Engineer: The target is a four helix bundle protein from Flavobacteriales: MEVNEPNFDKIYNLEDRLVRFAGECIFFVRKLDKTFELDYYKNQLIRSSGSVALNYGEAQGSITDKDFIFKVSLAVKELKESRNSLKVIDYINEGNLEERKWLLTEVEELIAIASKMINNKK

The starting antibody Fv, numbered sequentially along each chain, is: VH: EVQLVQSGAEVKKPGSSVKVSCKASGGSINNLLLSWVRQAPGQGLEWMGVIYPSVDYTNYAQKFQGRVTITADESTSTAYMELSSLRSEDTAVYYCARTVPPAKTLGSWGQGTLVTVSS VL: NFMLTQPHSVSESPGKTVTISCTRSSGSIGINRVQWYQQRPGSAPTTVIYESSKRPSGVPDRFSGSIDSSSNSASLTISGLKTEDEADYYCQSLGDDVTTVVFGGGTKLTVL

Backbone model:
Amino acid sequence: MEVNEPNFDKIYNLEDRLVRFAGECIFFVRKLDKTFELDYYKNQLIRSSGSVALNYGEAQGSITDKDFIFKVSLAVKELKESRNSLKVIDYINEGNLEERKWLLTEVEELIAIASKMINNKK
Amino acid sequence: EVQLVQSGAEVKKPGSSVKVSCKASGGSINNLLLSWVRQAPGQGLEWMGVIYPSVDYTNYAQKFQGRVTITADESTSTAYMELSSLRSEDTAVYYCARTVPPAKTLGSWGQGTLVTVSS
Amino acid sequence: NFMLTQPHSVSESPGKTVTISCTRSSGSIGINRVQWYQQRPGSAPTTVIYESSKRPSGVPDRFSGSIDSSSNSASLTISGLKTEDEADYYCQSLGDDVTTVVFGGGTKLTVL
């Protein structure tokens, strides 16, 4: 029921959204077939999506704008890698379609937000 | 639970500006993704833009780019929408709404603020 | 961006079923992107369907949502119509750029 109900009372700070994105990627890839091709993209997606949350978490502790920009830029890079892995999986029509489209929609907005944060600090 | 309470109705002359407030209670405005939506009398809903205060992110519908400014004040837990160069067609009820990603479901809505633009 | 087209009005008798369509003019409607709002006169809208087919807590199960890829449309279906269902209904999706929002023109539902 949690997946079927919006949490209108939950606060969606960016760090929590990134953690949720990584978690949803894990749930999605657990359901994929065990093939050599899919295992590659499964492993890439888990690595990149987890790295986003970690890099953004480290950016929250930045003392300078330059350090903040650097760490958020790493998060953007990992978000783009996550998007590319999801696009490949989507192209070959693997995994649950609703979950795949949810992840693709979320990652696009996360990239846009993080990119804007970088540009605001420049 | 976060509730959104908006400022009262306003009457404005063409060419002026209006600034509508949206105060969040029960939680911090900084951690909300908030949209502004308007509705002209007898007409449909029209999305104006969104703010994500904690990360200094705003995005505006192209129709309003250059005329709308959405801001937030953490200390008062209040978001603001300012629309400039008002015209009679800007007469509408203006709503703030909590936006739930990724689909951008507009969950909790403020009560609405009527802005009337007349000479 | 694209348009989301809804019929201006629909009507049906209590106890019957009504379907309100929401057709996207270009690009794919997408399976988890459409929300439906109910707006009673003088009130702010409330969500009756999100992510095309999901119901928020407190919304009766006689409200349902679906996607038809062949017609590039979303539908809101209300079964067992009640007089309190009389309202304006709006569909909504993300824009071509997922950071923006598009509303349908709205449908007035009359329960006769």
């Amino acid at each position: 029921m949690e997946v079927n109900e919006p949490n209108f009372d939950k606060i969606y700070n960016l760090e929590d959204r990134l953690v949720r994105f990584a978690g949803e990627c894990i749930f999605f890839v657990r359901k994929l077939d065990k093939t050599f091709e899919l295992d590659y993209y499964k492993n890439q997606l888990i690595r990149s999506s987890g790295s986003v949350a970690l890099n953004y978490g480290e950016a929250q502790g930045s003392i300078t704008d330059k350090d903040f920009i650097f760490k958020v830029s790493l998060a953007v890079k990992e978000l783009k890698e996550s998007r590319n892995s999801l696009k490949v999986i989507d192209y070959i029509n693997e995994g649950n379609l609703e979950e795949r489209k949810w992840l693709l929609t979320e990652v696009e907005e996360l990239i846009a937000i993080a990119s804007k944060m970088i540009n605001n600090k420049k | 639970e976060v509730q959104l309470v908006q400022s009262g109705a306003e009457v404005k002359k063409p060419g002026s500006s209006v600034k509508v407030s949206c105060k969040a209670s029960g939680g911090s405005i900084n951690n909300l993704l908030l949209s502004w939506v308007r509705q002209a009398p007898g007409q449909g809903l029209e999305w104006m833009g969104v703010i994500y205060p904690s990360v200094d992110y705003t995005n505006y519908a192209q129709k309003f780019q250059g005329r709308v400014t959405i801001t937030a004040d953490e200390s008062t837990s209040t978001a603001y929408m300012e629309l400039s160069s008002l015209r009679s067609e800007d007469t509408a009820v203006y709503y703030c709404a909590r936006t739930v990603p990724p689909a951008k479901t507009l969950g909790s809505w403020g009560q609405g603020t009527l802005v009337t633009v007349s000479s | 961006n694209f348009m989301l087209t809804q019929p201006h009005s629909v009507s049906e008798s209590p106890g019957k079923t009504v379907t309100i369509s929401c057709t996207r003019s270009s690009g794919s409607i997408g399976i988890n992107r459409v929300q439906w709002y109910q707006q009673r006169p003088g009130s702010a809208p409330t969500t009756v369907i999100y992510e095309s087919s999901k119901r928020p807590s407190g919304v009766p199960d006689r409200f349902s949502g679906s996607i038809d890829s062949s017609s590039n449309s979303a539908s809101l279906t209300i079964s067992g119509l009640k007089t309190e269902d009389e309202a304006d209904y709006y569909c909504q999706s993300l824009g071509d750029d997922v950071t923006t929002v598009v509303f349908g023109g709205g449908t007035k539902l009359t329960v006769l």

Analyst: All structures and outcomes here are computed predictions, presumably reasonable guesses, rather than measurements.

Engineer: What does heavy-chain N31F do in the first round?

Analyst: The predicted effect is strongly negative. Asn31, in CDR-H1, rests against target Ile11, but with phenylalanine there is no reliable pose to interpret. The site may not accommodate a large side chain. The starting design remains the parent sequence.

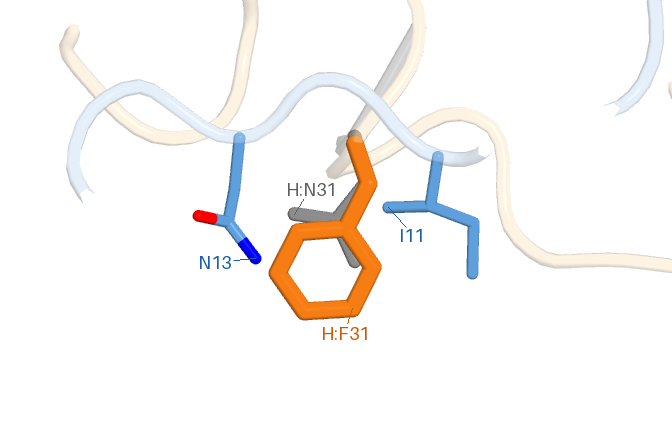
Heavy-chain N31F near target Ile11 and Asn13, with the old side chain gray, the new one orange and target residues blue. Here and below, any dashes link polar atoms that lie close in one sampled model; some don't hold up in repeat predictions, and the text doesn't count them.

Engineer: What about light-chain R33F?

Analyst: The modelled interface improves, and the swap is kept. In CDR-L1, Arg33 only grazes target Thr105, whereas Phe33 lies against target Lys101 and Trp102. A neutral ring probably suits the tryptophan and the lysine's hydrocarbon stem better than another positive charge does. Lys101 also gains a hydrogen bond to the light-chain Gly30 backbone and loses contact with light-chain Ile31.

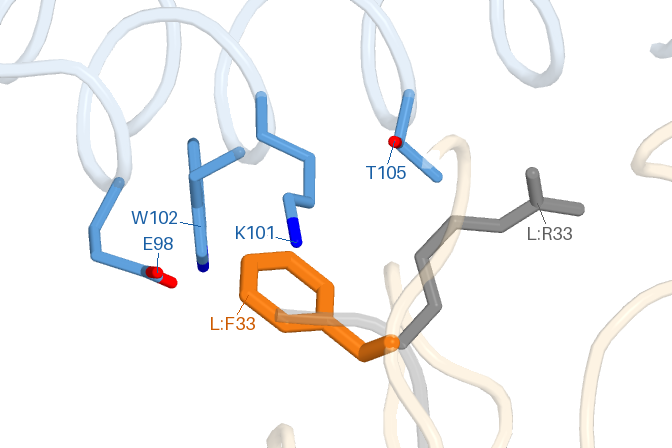
Light-chain R33F with target Glu98, Lys101, Trp102 and Thr105.

Engineer: And heavy-chain N31L together with V55W?

Analyst: The pair scores below the parent sequence and is dropped. Leu31 still meets target Ile11 but loses a backbone hydrogen bond to target Tyr12. In CDR-H2, Val55 touches target Leu14 and Met117, while Trp55 spreads over Asn13, Leu14, Arg17 and Ile113, and heavy-chain Tyr52 shifts toward target Glu109. Crowding is plausible, though either swap could be responsible.

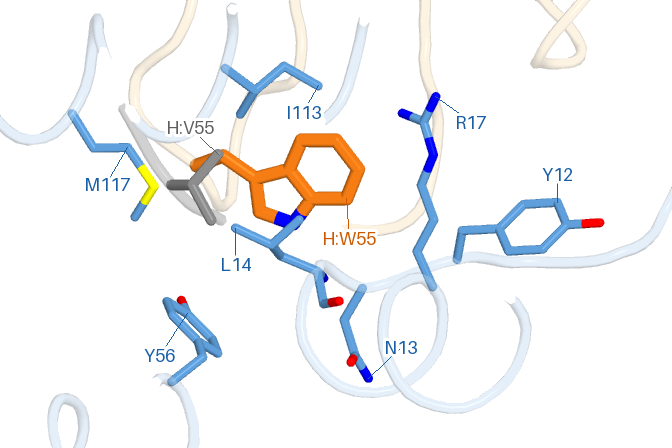
Heavy-chain V55W with target Asn13, Leu14, Arg17, Ile113 and Met117.

Engineer: How does heavy-chain D56T fare?

Analyst: It is predicted to be harmless, and the parent sequence stays. Either residue bonds to target Asn120 through the CDR-H2 backbone, which may explain why the side chain matters little.

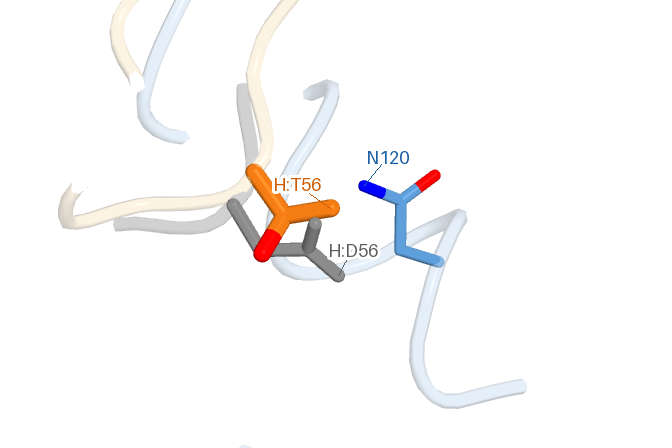
Heavy-chain D56T beside target Asn120.

Engineer: What happens with heavy-chain R98Y, in CDR-H3?

Analyst: It scores about level and is not kept. Arg98 hydrogen-bonds to the target backbone at Phe8, Asp9 and Lys10. Tyrosine covers less of that loop but retains the Lys10 bond and packing against Phe8, apparently enough.

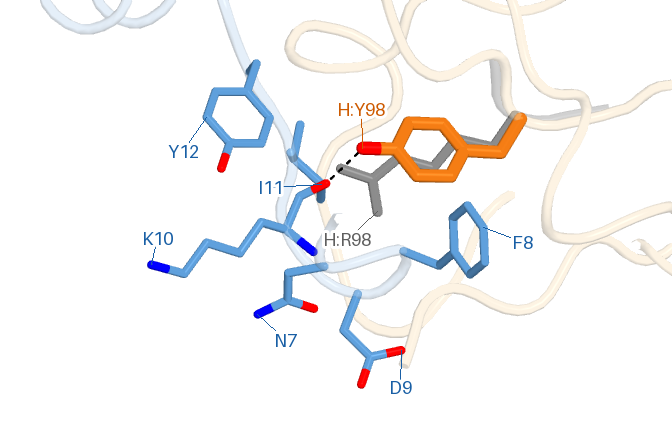
Heavy-chain R98Y along the target loop from Asn7 to Tyr12.

Engineer: And light-chain G30N with F33S?

Analyst: The modelled interface deteriorates, so neither is retained. Asn30 preserves the backbone bond to target Lys101, but small, polar Ser33 gives up the ring's contacts with target Lys101 and Trp102. That loss is the likelier cause, although this round does not separate the swaps.

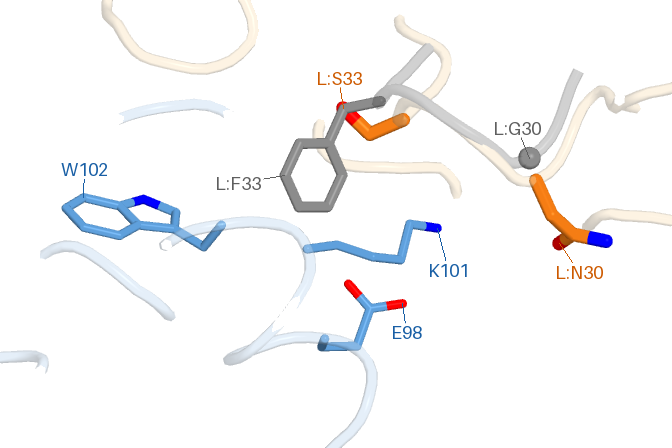
Light-chain F33S and G30N with target Glu98, Lys101 and Trp102.

Engineer: What does heavy-chain V55A do?

Analyst: It is predicted to be helpful and joins the parent sequence. Alanine keeps target Leu14 and lets go of Met117. Meanwhile, heavy-chain Ser54 settles against target Asn13 and bonds to the Leu14 backbone, and heavy-chain Asn31 gains a hydrogen bond to Asn13. A smaller side chain seems to let these polar neighbors approach.

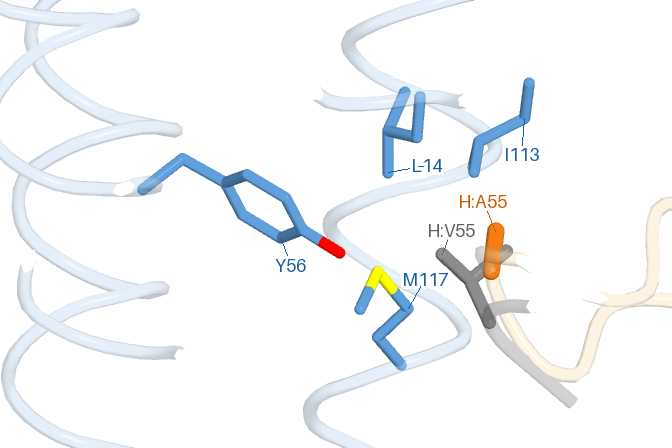
Heavy-chain V55A with target Leu14, Tyr56, Ile113 and Met117.

Engineer: How about heavy-chain Y52F, in the same loop?

Analyst: The predicted effect is neutral, and tyrosine stays. Phenylalanine loses the hydrogen bonds to target Arg17 and the backbone of Tyr12 and Leu14, yet still nestles among Asn13, Leu14, Arg17 and Ile113. This suggests the ring matters more than the hydroxyl.

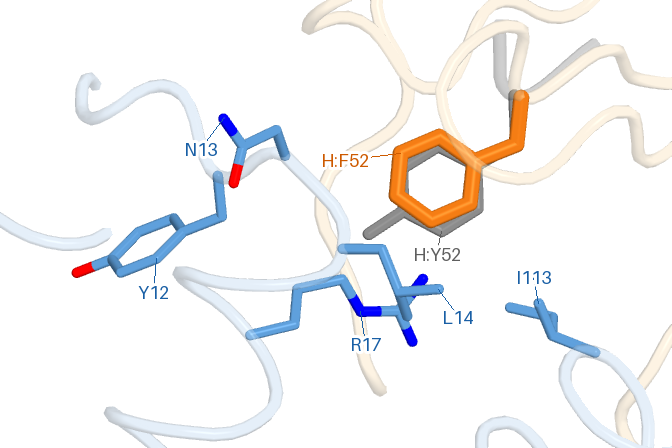
Heavy-chain Y52F with target Tyr12, Asn13, Leu14, Arg17 and Ile113.

Engineer: And heavy-chain T105I?

Analyst: It scores about the same and is set aside. Thr105, in CDR-H3, leans on target Phe8, while isoleucine only brushes target Pro6. This particular Phe8 contact appears dispensable.

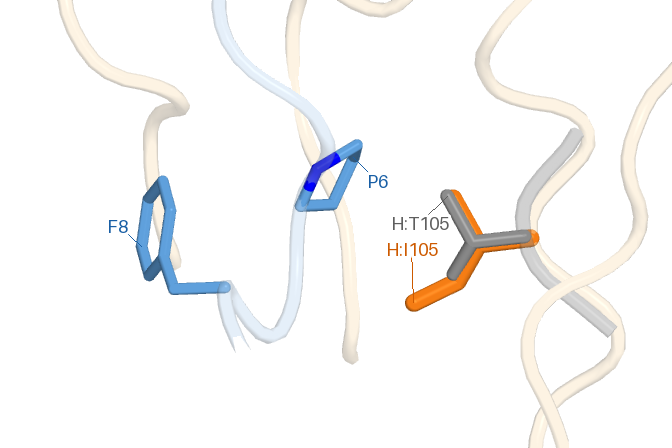
Heavy-chain T105I near target Pro6 and Phe8.

Engineer: What comes of heavy-chain N31G with light-chain G30L?

Analyst: Together they are predicted to be harmless, leaving the parent sequence unchanged. Gly31 loses contact with target Ile11 and Asn13 but holds the backbone bond to Tyr12. Leu30 likewise keeps its backbone bond to target Lys101. Both positions may work mainly through their backbones.

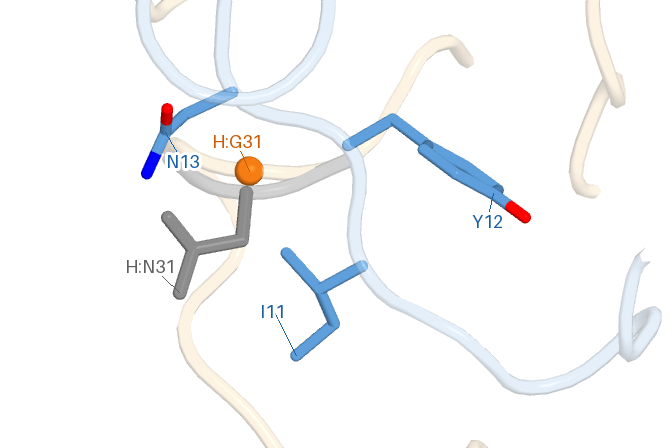
Heavy-chain N31G with target Ile11, Tyr12 and Asn13.

Engineer: And heavy-chain S54L with light-chain E51D?

Analyst: The predicted effect is negative, and both are dropped. Leu54 touches target Leu14 but lacks serine's hydroxyl for bonding to its backbone, and it loses the contact with target Asn13. In CDR-L2, position 51 merely trades a faint contact with target Trp102 for one with Glu98. Disrupted polar contacts around Ser54 seem the likelier cause, but neither swap is tested alone.

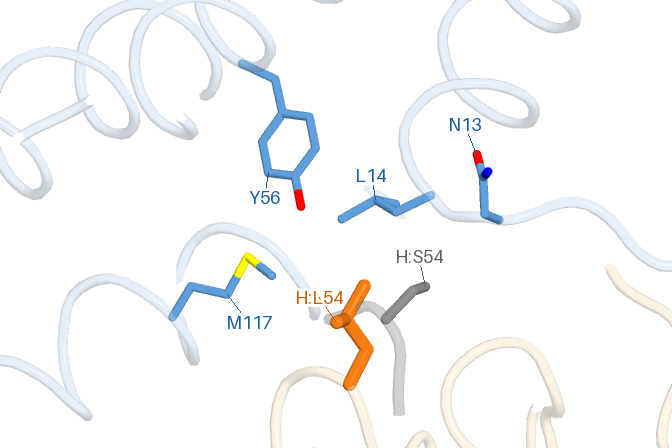
Heavy-chain S54L with target Asn13, Leu14, Tyr56 and Met117.

Engineer: How does heavy-chain Y57A do?

Analyst: It is predicted to be harmful, so Tyr57 remains. This CDR-H2 ring lies across target Ile113 and Lys116, whereas alanine scarcely reaches Lys116 and Asn120. Heavy-chain Tyr52 also loses its packing against target Asn13 and Leu14. The ring probably both covers the helix and steadies its own loop.

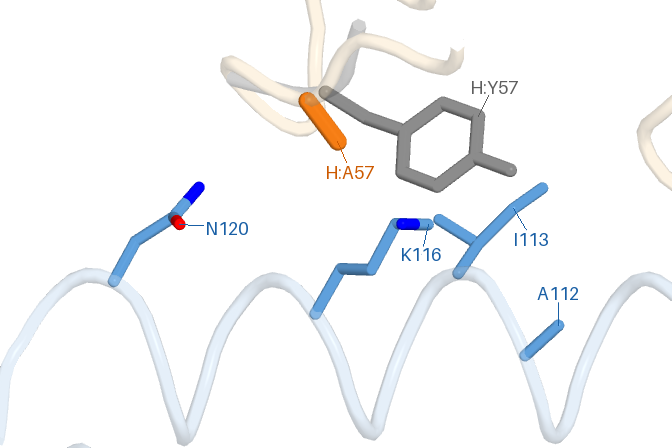
Heavy-chain Y57A with target Ala112, Ile113, Lys116 and Asn120.

Engineer: What about heavy-chain N31K plus K104R?

Analyst: That variant scores below the parent sequence and is discarded. Arg104, in CDR-H3, preserves the salt bridge to target Glu109. Lys31 only skims target Ile11, Tyr12 and Asn13, losing the earlier hydrogen bonds. This fits a dislike of larger residues at 31, though a cost from arginine cannot be excluded.

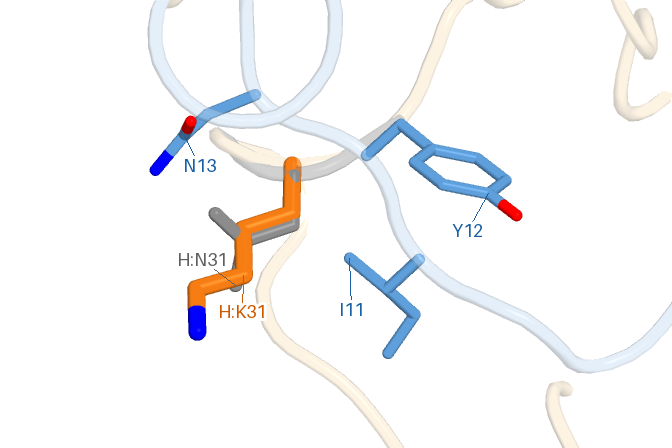
Heavy-chain N31K with target Ile11, Tyr12 and Asn13.

Engineer: And light-chain S57L?

Analyst: The modelled interface holds steady, and the swap is not adopted. Ser57, in CDR-L2, has no lasting target contact, and leucine just grazes target Glu5 and Pro6, presumably burying too little surface to matter.

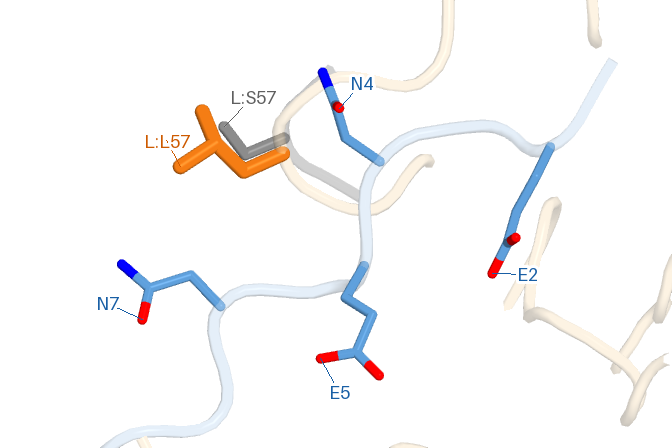
Light-chain S57L near target Glu2, Asn4, Glu5 and Asn7.

Engineer: What do heavy-chain G107V and light-chain S52D do together?

Analyst: The predicted effect is positive, and both are kept. Neither original residue contacts the target consistently. Val107, in CDR-H3, now sets a nonpolar side chain against target Phe8. Asp52, in CDR-L2, forms a salt bridge with target Lys101, although it sits near the similarly charged target Glu98. Either swap, or both, could supply the gain.

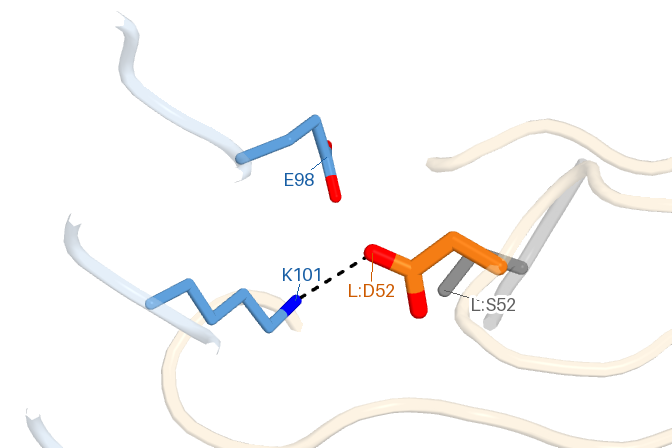
Light-chain S52D with target Glu98 and Lys101.

Engineer: Which design is best overall?

Analyst: The one carrying heavy-chain V55A and G107V with light-chain R33F and S52D. It scores far above the start, with a confidently predicted interface: VH: EVQLVQSGAEVKKPGSSVKVSCKASGGSINNLLLSWVRQAPGQGLEWMGVIYPSADYTNYAQKFQGRVTITADESTSTAYMELSSLRSEDTAVYYCARTVPPAKTLVSWGQGTLVTVSS VL: NFMLTQPHSVSESPGKTVTISCTRSSGSIGINFVQWYQQRPGSAPTTVIYEDSKRPSGVPDRFSGSIDSSSNSASLTISGLKTEDEADYYCQSLGDDVTTVVFGGGTKLTVL

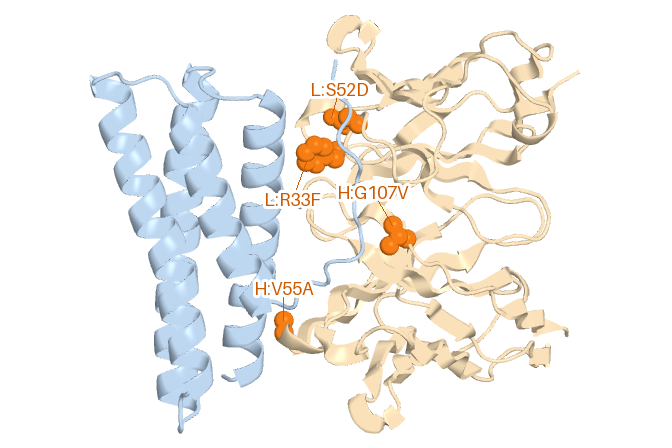
The whole final complex, with the target pale blue, the binder pale orange and side chains that differ from the start as orange spheres.

Engineer: So what does this target want from a binder?

Analyst: The predictions favor aromatic rings against its helices: light-chain Phe33 on target Lys101 and Trp102, and heavy-chain Tyr57 on target Ile113 and Lys116. Around target Asn13 and Leu14, they favor heavy-chain tyrosine or phenylalanine at 52, a small residue at 55 and probably a small hydrogen-bonding one at 54.

They also favor, as a pair, nonpolar heavy-chain Val107 against target Phe8 and acidic light-chain Asp52 beside target Lys101. Heavy-chain Lys104 supplies a positive charge for target Glu109, though its removal is untested. Heavy-chain 56 and light-chain 30 bond through their backbones and appear tolerant.

The changes to avoid are stripping the rings from heavy-chain 57 or light-chain 33, and adding bulk at heavy-chain 31 or, judging from paired swaps, at heavy-chain 54 and 55.